# Reading a Nanobody Interface, One Edit at a Time

The target is an AraC-type arabinose-binding/dimerisation domain-containing protein from the Microgenomates group. The sequence used may be a single domain of it. The binder is a nanobody, a small antibody domain that usually meets its target through three loops: CDR1, CDR2 and CDR3.

All structures and all effects on binding described here are computed by a prediction model; none is measured in a laboratory.

Target sequence: MNTGNIIEEIKKKYPGKTIILDPEEDPTEIICEIDPTADHAERSIALAVVGKSKSHVHKKSTEVYEAIKGQLIVYTNGKKFMLQEGEKMTIKPGEVHYAEGNEAWFLTYSEPGWRLDDHIVNFKAKP

Starting binder sequence: QVQLVESGGGLVQPGRSLRLSCAASGYNSSIKTRAWYRQAPGKQRELVASITSKGYTTYADSVKGRFTISRDNGKNTVYLQMNSLKPEDTAVYYCNVPMGGYWGQGTQVTVSS

Backbone model:
Amino acid sequence: MNTGNIIEEIKKKYPGKTIILDPEEDPTEIICEIDPTADHAERSIALAVVGKSKSHVHKKSTEVYEAIKGQLIVYTNGKKFMLQEGEKMTIKPGEVHYAEGNEAWFLTYSEPGWRLDDHIVNFKAKP
Amino acid sequence: QVQLVESGGGLVQPGRSLRLSCAASGYNSSIKTRAWYRQAPGKQRELVASITSKGYTTYADSVKGRFTISRDNGKNTVYLQMNSLKPEDTAVYYCNVPMGGYWGQGTQVTVSS
């Protein structure tokens, strides 16, 4: 992804918010903490910009994805789901999932708020 | 076990400078971004600055041009250089690994005549 331009665009929309690159070298996902769990535990809101996210699962949190810009493709439960701008999708705890796009932007709403110890990667179960 | 240890806080007069340090140990996560937060009495904790391992930074509007976040990846340490301090900067400053990660215990900064 064009990391420098994406970071600049994010900073214009969400000034002063934390930006996370994953991986740090040649990111496939760029995250901005719009309303982080650090501010309150019951809910968080983050922006993500993807080429491809890691396949992962949450043990406790329910997530809602909202497509913002570009076409978002979400893989879960052995199916793929295509989200156009404004469309939403719920991902329940225990559902293995990942997302793809061509620098696609989406919001993720998490209840309870997103936590690193609830975000599990590197497992054998497939989406 | 992960530990984040802040140091460098203190009492200073307005217009002076302080440098905060945050040393991390036991940390083994793909998320390398570090942040400084602060919390003044009776106020909500607020993000002050953040930095990625490659040096991309963000700053709260209230500290832009006065504060500089930096890091030494070899020492696993993040710094906050605080210049032109104002009474409004008085707070406990916390080191943070974002995304609901880890917090230090905090270091008090007091700016007073």
């Amino acid at each position: 992804m064009n990391t420098g331009n994406i970071i600049e665009e994010i900073k214009k929309k969400y000034p002063g918010k934390t930006i996370i690159l994953d991986p740090e070298e040649d990111p496939t996902e760029i995250i901005c903490e719009i309303d982080p769990t650090a501010d309150h535990a019951e809910r968080s809101i983050a922006l993500a910009v993807v080429g491809k996210s890691k396949s992962h699962v949450h043990k406790k949190s329910t997530e809602v994805y909202e497509a913002i810009k570009g076409q978002l493709i979400v893989y879960t439960n052995g199916k793929k789901f295509m989200l156009q701008e404004g469309e939403k999708m719920t991902i329940k705890p225990g559902e293995v999932h990942y997302a793809e796009g061509n620098e696609a932007w989406f919001l993720t709403y998490s209840e309870p708020g997103w936590r690193l110890d609830d975000h599990i990667v590197n497992f054998k179960a497939k989406p | 076990q992960v530990q984040l240890v802040e140091s460098g806080g203190g009492l200073v007069q307005p217009g002076r400078s302080l440098r905060l340090s945050c040393a991390a140990s036991g940390y083994n996560s793909s998320i390398k971004t570090r942040a400084w937060y602060r919390q003044a009495p009776g106020k909500q904790r607020e993000l002050v600055a953040s930095i990625t391992s490659k040096g991309y930074t963000t700053y709260a509007d209230s500290v832009k041009g006065r504060f500089t976040i930096s890091r030494d990846n070899g020492k696993n340490t993040v710094y906050l250089q605080m210049n032109s301090l104002k009474p409004e900067d008085t707070a406990v400053y916390y080191c943070n690994v974002p995304m609901g990660g880890y917090w230090g215990q905090g270091t008090q900064v007091t700016v007073s005549s």

Residues are numbered sequentially along each chain as shown. The site on the target combines a strand running from Ile19 to Leu21, the neighboring Lys17 and Thr18, an acidic pair at Glu24 and Glu25, and a greasy patch that includes Ile31, Trp114 and Leu116. In the starting model, CDR1 and CDR2 cover the strand and the acidic pair, while Met99 in CDR3 reaches the greasy patch.

Each step makes one edit to the template, which is the best design so far. An edit is carried forward only if it ranks better than the template.

## Step 1: isoleucine in place of Tyr59

Tyr59 sits in the binder's CDR2 and only grazes the target's Gly16. The edit swaps its aromatic ring for a smaller, purely greasy side chain. Predicted affinity is far lower, so the template stays as it is. The model offers no reliable placement for the variant, and so light a contact does not explain the size of the drop.

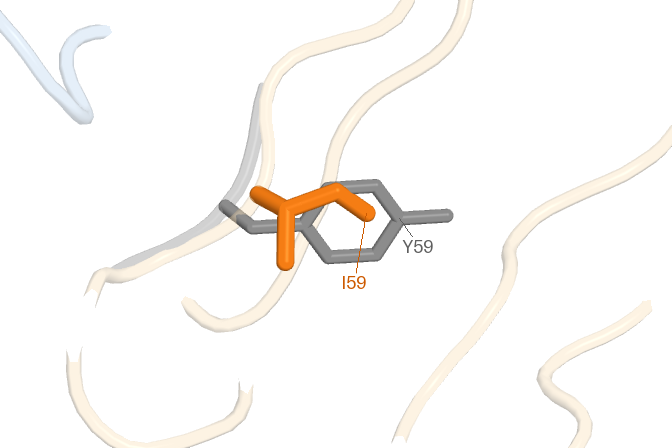
Isoleucine (orange) in place of the binder's Tyr59 (gray), with no target residue (blue in these close-ups) near enough to be drawn. Throughout, dashed lines are the polar contacts of just the one model drawn; only those that persist from model to model count as bonds in the text.

## Step 2: proline in place of Thr33

Thr33, in CDR1, lies against the target's Ile20, and its side chain hydrogen-bonds to the backbone of Ile19. The variant ranks far worse and is set aside. Its pose is too uncertain to read new contacts from. A likely factor is that proline has no hydroxyl with which to keep the hydrogen bond.

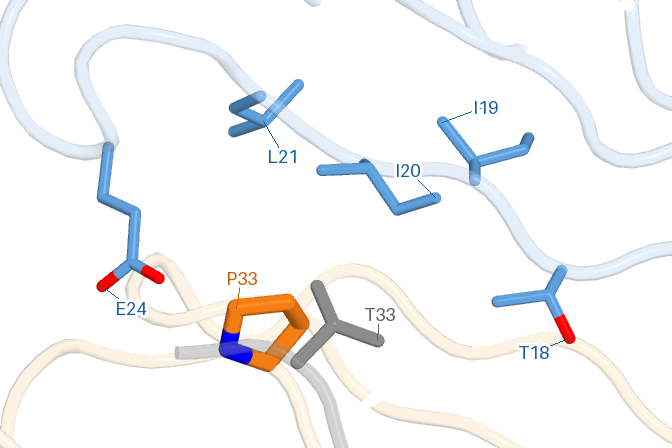
Proline in place of the binder's Thr33, with the target's Thr18, Ile19, Ile20, Leu21 and Glu24.

## Step 3: valine in place of Lys54

Lys54, in CDR2, forms a salt bridge with the target's Glu25 and rests against it. The edit removes the positive charge. The variant is predicted to bind better, and valine joins the template. Val54 now lies against Glu24, and its backbone hydrogen-bonds to that residue. Why this should outweigh a lost salt bridge is not clear from the contacts.

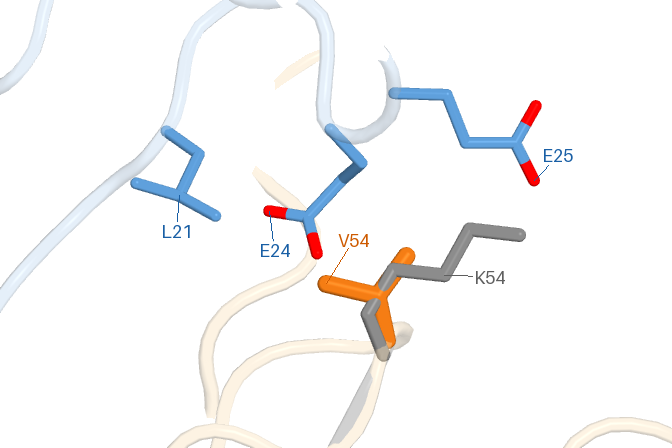
Valine in place of the binder's Lys54, with the target's Leu21, Glu24 and Glu25.

## Step 4: leucine in place of Tyr102

Tyr102, in CDR3, brushes the target's Leu116. Leucine is also greasy, but smaller and not aromatic. The variant scores far below the template, which is kept. Leu102 holds no lasting contact with the target, and elsewhere the binder's Ile31 loses Ile20 and Thr58 loses Gly16. Perhaps leucine is too small to do the ring's job.

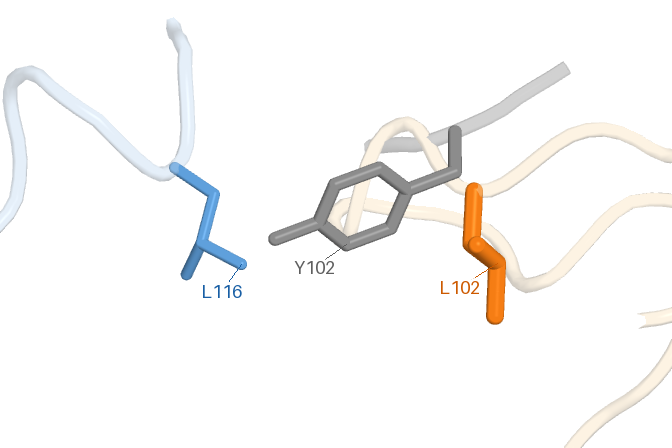
Leucine in place of the binder's Tyr102, with the target's Leu116.

## Step 5: arginine in place of Gly100

Gly100, in CDR3, has no side chain and passes lightly by the target's Glu33, Thr37, Trp114, Arg115 and Leu116. The edit adds a long, charged one. Predicted affinity is far lower, and the edit is dropped. Arg100 merely skims Leu116. Thr33 gains hydrogen bonds to Glu24 and Tyr56 touches Gly4, but Ile31 and Thr33 both leave Ile20, and Lys32 leaves Glu24. Added bulk probably disturbs this close approach.

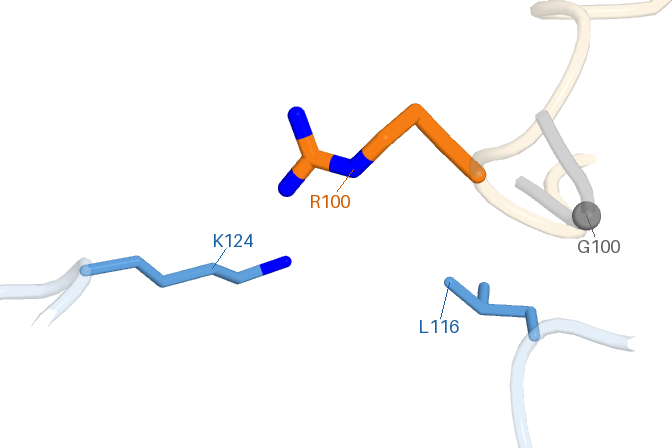
Arginine in place of the binder's Gly100, the old binder laid onto the new pose, with the target's Leu116 and Lys124.

## Step 6: asparagine in place of Gly100

The same glycine, with the same light contacts, now receives a shorter, uncharged polar side chain. This variant also ranks far worse than the template, which does not change. Asn100 just reaches Leu116. Thr33 trades its bond to the backbone of Ile19 for one to Glu24, and both it and Ile31 lose Ile20. Since no charge is added here, bulk remains the simpler suspect.

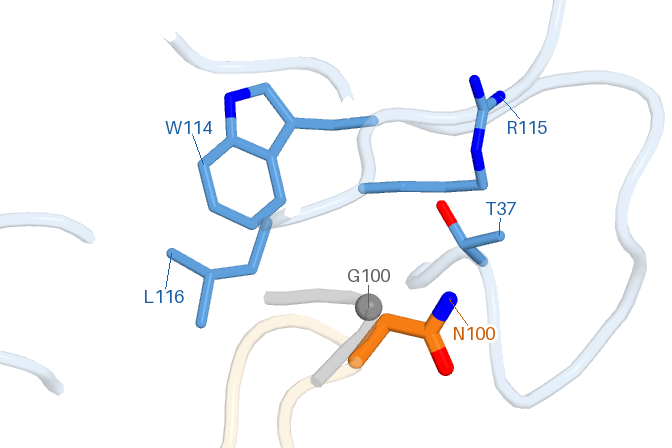
Asparagine in place of the binder's Gly100, with the target's Thr37, Trp114, Arg115 and Leu116.

## Step 7: tyrosine in place of Gly100

Now an aromatic side chain takes the place of Gly100, next to a target surface that includes Trp114 and Leu116. The variant is predicted to bind far worse, and glycine stays. Tyr100 does settle against Leu116, and Thr33 gains hydrogen bonds to Glu24. Even so, Ile31 and Thr33 lose Ile20, and Lys32 loses Glu24. The new contact seemingly costs more than it brings.

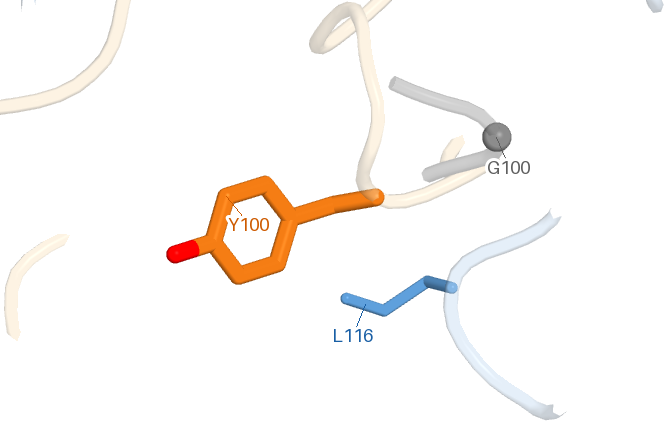
Tyrosine in place of the binder's Gly100, the old binder laid onto the new pose, with the target's Leu116.

## Step 8: alanine in place of Pro98

Pro98, in CDR3, rests on the target's Thr18 and Ile20. Alanine keeps the nonpolar character but is smaller. The result scores far below the template, so proline remains. Ala98 makes no lasting contact, Val54 loses its backbone hydrogen bond to Glu24, and Thr58 loses Gly16. Alanine is probably too short to fill proline's place.

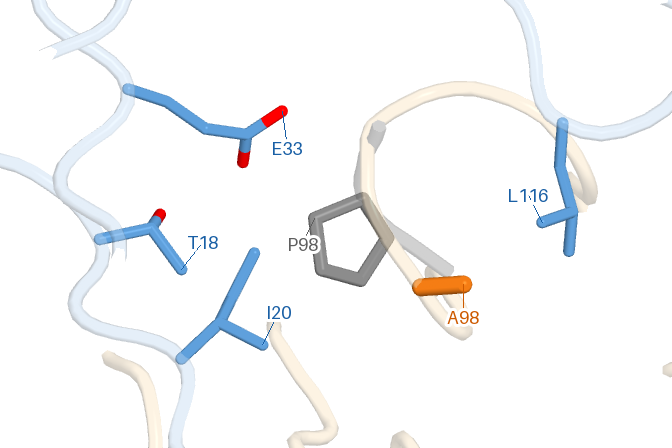
Alanine in place of the binder's Pro98, with the target's Thr18, Ile20, Glu33 and Leu116.

## Step 9: isoleucine in place of Thr33

This edit returns to Thr33, which touches Ile20 and bonds through its side chain to the backbone of Ile19. Isoleucine could still offer a greasy surface to Ile20. Predicted affinity is nonetheless far lower, and threonine stays. No dependable pose emerges. Like proline, isoleucine cannot make the side-chain hydrogen bond, which may be the shared weakness.

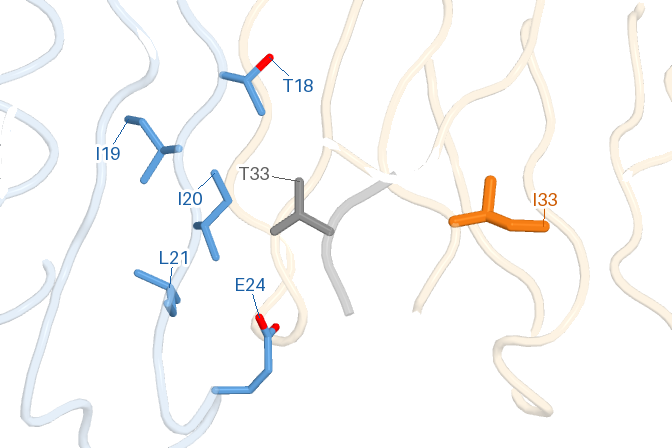
Isoleucine in place of the binder's Thr33, laid onto the earlier design's pose, with the target's Thr18, Ile19, Ile20, Leu21 and Glu24.

## Step 10: phenylalanine in place of Ser29

Ser29, in CDR1, is small and polar and only just meets the target's Leu116. The edit puts a large aromatic ring beside that leucine. The variant ranks far worse, and the template is unchanged. The model cannot place it with confidence; possibly the ring is too large for the space serine occupies.

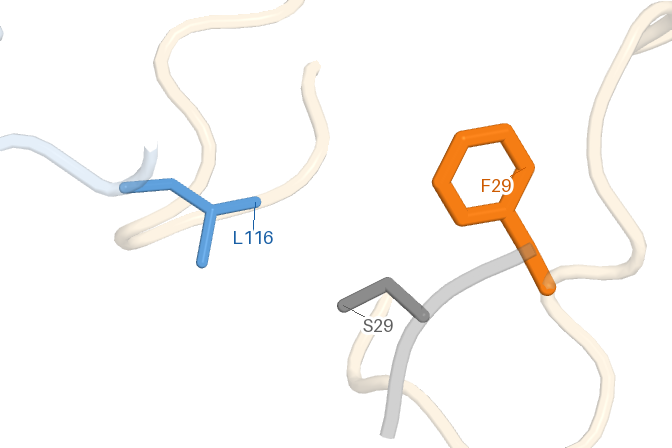
Phenylalanine in place of the binder's Ser29, laid onto the earlier design's pose, with the target's Leu116.

## Step 11: histidine in place of Val54

Val54, carried in the template since step 3, lies against Glu24 and hydrogen-bonds to it through its backbone. Histidine is larger and polar. It is predicted to bind far worse, and valine is retained. His54 still touches Glu24 but without the backbone bond, while neighboring Tyr56 loses Thr3 and Leu21. Histidine's extra size may disturb that neighbor.

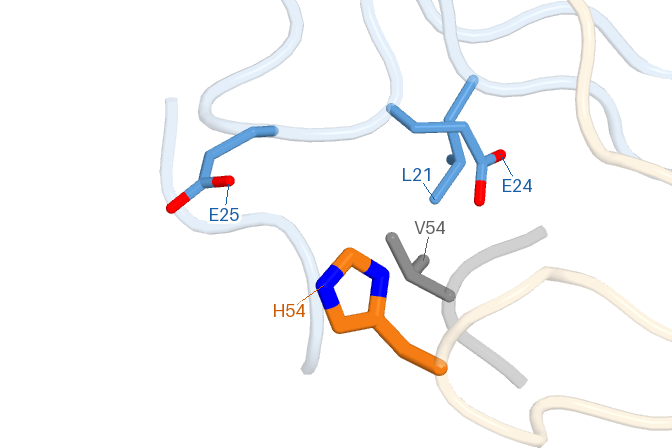
Histidine in place of the binder's Val54, with the target's Leu21, Glu24 and Glu25.

## Step 12: alanine in place of Ser50

Ser50, in CDR2, sits against the target's Thr18. The edit removes only a hydroxyl. Predicted affinity is far lower, and serine stays. The variant has no trustworthy pose, and because Ser50 shows no hydrogen bond to the target, its contacts do not account for so large a fall.

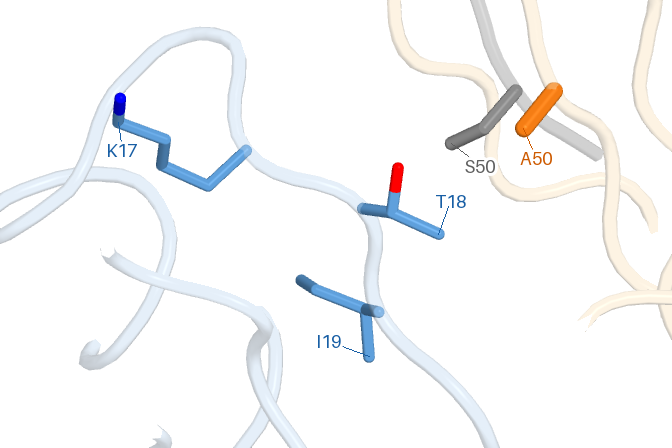
Alanine in place of the binder's Ser50, with the target's Lys17, Thr18 and Ile19.

## Step 13: glutamate in place of Pro98

Pro98 is tested again, this time with a negatively charged side chain facing Thr18 and Ile20. The variant scores far below the template and is not carried forward. Its position is left unresolved. A charge is a poor partner for Ile20, and glutamate, like alanine, gives up proline's compact nonpolar surface.

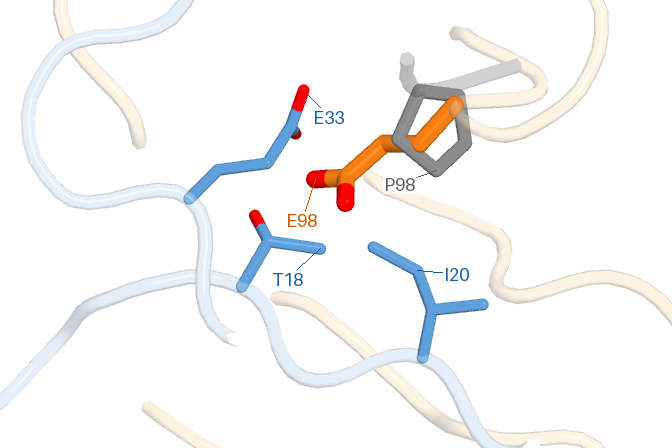
Glutamate in place of the binder's Pro98, laid onto the earlier design's pose, with the target's Thr18, Ile20 and Glu33.

## Step 14: histidine in place of Thr52

Thr52, in CDR2, touches the target's Leu21. Histidine brings a larger, more polar side chain. The variant ranks far worse, leaving the template as it was. No firm pose comes out of the prediction. Histidine's size and polarity may both sit badly against leucine.

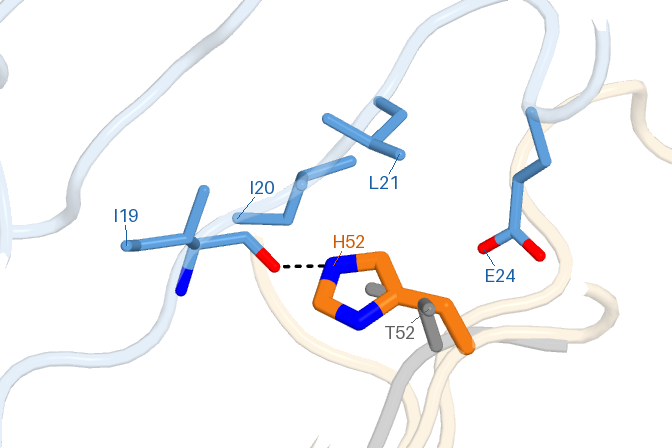
Histidine in place of the binder's Thr52, with the target's Ile19, Ile20, Leu21 and Glu24.

## Step 15: phenylalanine in place of Tyr56

Tyr56, in CDR2, spreads over the target's Thr3, Ile7 and Leu21. Phenylalanine keeps the ring and loses only the hydroxyl. It is predicted to bind far worse, so tyrosine stays. The model commits to no pose. With no hydrogen bond from Tyr56 to the target in the template, the contacts leave this result unexplained.

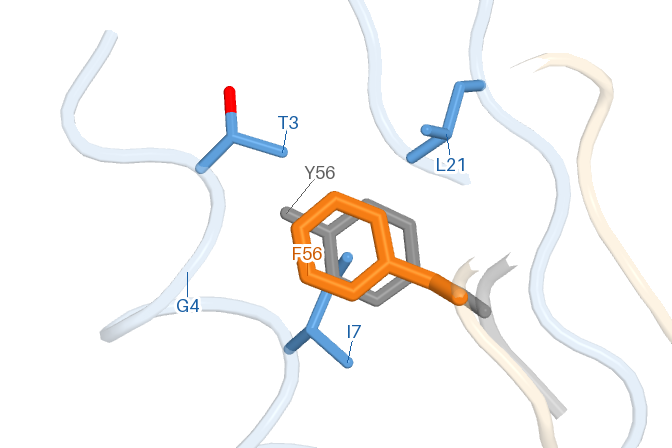
Phenylalanine in place of the binder's Tyr56, with the target's Thr3, Gly4, Ile7 and Leu21.

## Step 16: glutamine in place of Tyr59

Tyr59, which grazes Gly16, now gives way to a polar side chain without a ring. Predicted affinity is lower, though the drop is smaller than the one isoleucine brings, and the template holds. Gln59 grazes Gly16 just as before. Ser30 gains a hydrogen bond to the target's Asp22, while Val54 loses its backbone bond to Glu24, a loss that may contribute.

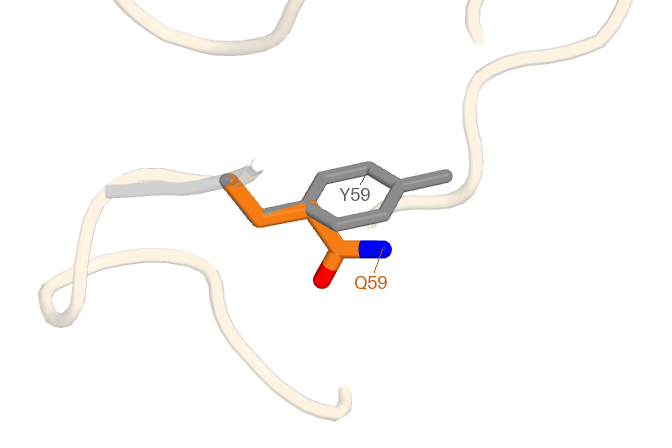
Glutamine in place of the binder's Tyr59, with no target residue near enough to be drawn.

## Step 17: asparagine in place of Ser53

Ser53, in CDR2, lies against the target's Glu24 and hydrogen-bonds to it through both backbone and side chain. Asparagine is larger and still polar. The variant ranks better and becomes the template. Asn53 keeps the touch and the backbone bond but not the side-chain bond, so the listed contacts do not explain the gain.

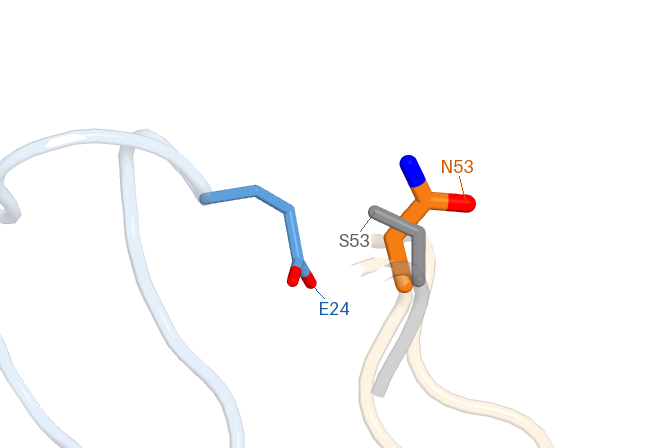
Asparagine in place of the binder's Ser53, with the target's Glu24.

## Step 18: phenylalanine in place of Ile31

The binder's Ile31, in CDR1, touches the target's Ile20. The edit offers a larger, aromatic side chain. The variant scores above the template in the prediction and replaces it. Phe31 reaches Ile20, Asp22, Trp114, Leu116 and His119, while Ser30 hydrogen-bonds to the target's Asp22 and Lys54. Pro98 loses Ile20. The broad ring plausibly suits this partly aromatic, greasy patch.

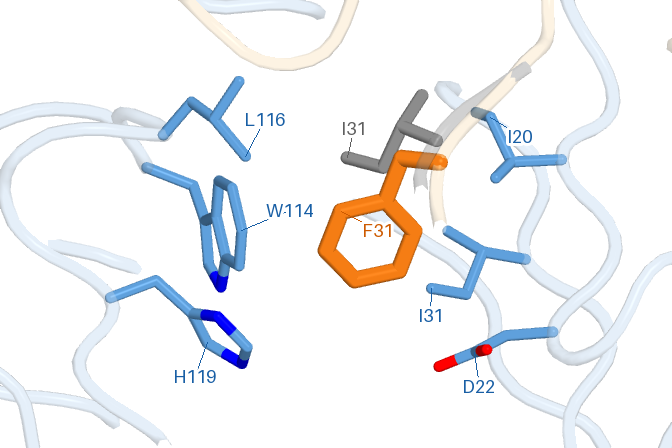
Phenylalanine in place of the binder's Ile31, with the target's Ile20, Asp22, Ile31, Trp114, Leu116 and His119.

## Step 19: serine in place of Asn53

This edit reverses step 17, now with Phe31 present. Asn53 touches Glu24 and bonds to it through its backbone. The variant is predicted to bind worse, and asparagine stays. Ser53 regains the side-chain bond to Glu24, but Ser30 loses Asp22, Phe31 loses His119 and Val54 loses its backbone bond to Glu24. Those losses may outweigh the regained bond.

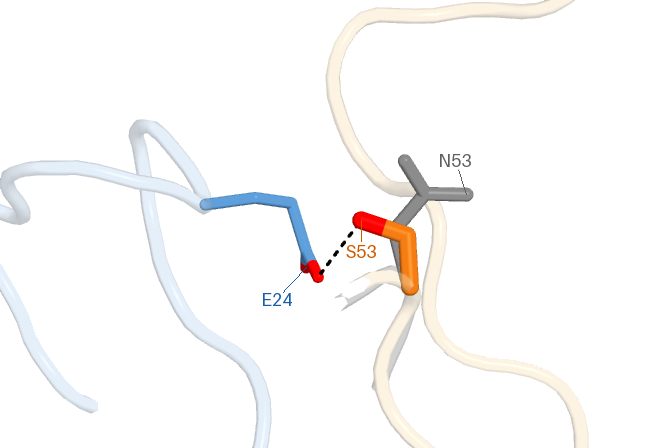
Serine in place of the binder's Asn53, with the target's Glu24.

## The final design

The overall best is the template after step 18, which carries Val54, Asn53 and Phe31. It is predicted to bind far better than the starting design, and its modelled interface is confident. Each of the three edits ranks better when added, but their shares of the total are not separated.

Final binder sequence: QVQLVESGGGLVQPGRSLRLSCAASGYNSSFKTRAWYRQAPGKQRELVASITNVGYTTYADSVKGRFTISRDNGKNTVYLQMNSLKPEDTAVYYCNVPMGGYWGQGTQVTVSS

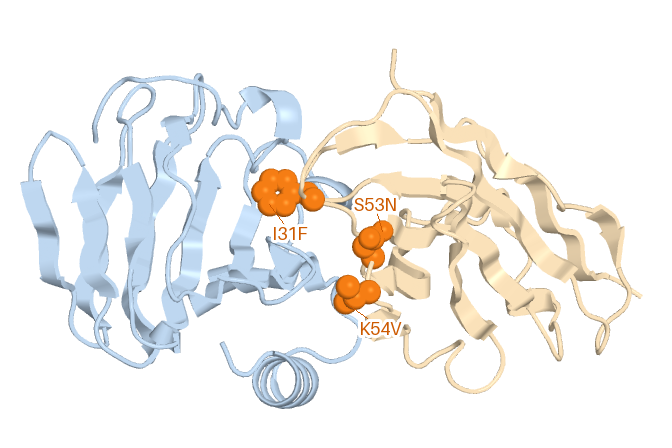
The whole final complex, with the target in pale blue, the binder in pale orange and the side chains that differ from the start as orange spheres.

## What this target wants from a binder

In CDR1, the predictions favor a large aromatic at position 31, facing the target's Ile20, Trp114 and Leu116. Position 33 wants threonine, small and able to hydrogen-bond to the backbone of Ile19; proline and isoleucine both fail there. Position 29 does better with serine than with a bulky ring.

In CDR2, position 53 favors asparagine over serine, with and without Phe31, and position 54 favors valine over lysine or histidine, even beside acidic residues. Tyrosine at 56 covers Thr3, Ile7 and Leu21, and phenylalanine does not replace it. Tyrosine also serves best at 59, serine at 50 and threonine at 52, though the contacts only partly say why.

In CDR3, position 98 wants proline's compact nonpolar shape, position 100 wants glycine, and position 102 wants tyrosine rather than leucine. Met99 fills the pocket around Ile31, Glu33 and Trp114 throughout, but no edit tests it.

What to avoid, as the predictions have it, is any side chain at 100, charge at 98, and the loss of the hydroxyl at 33, 50 or 56. A new contact or salt bridge is no guarantee of a better rank: Tyr100 gains a contact and falls, while Val54 gives up a salt bridge and rises.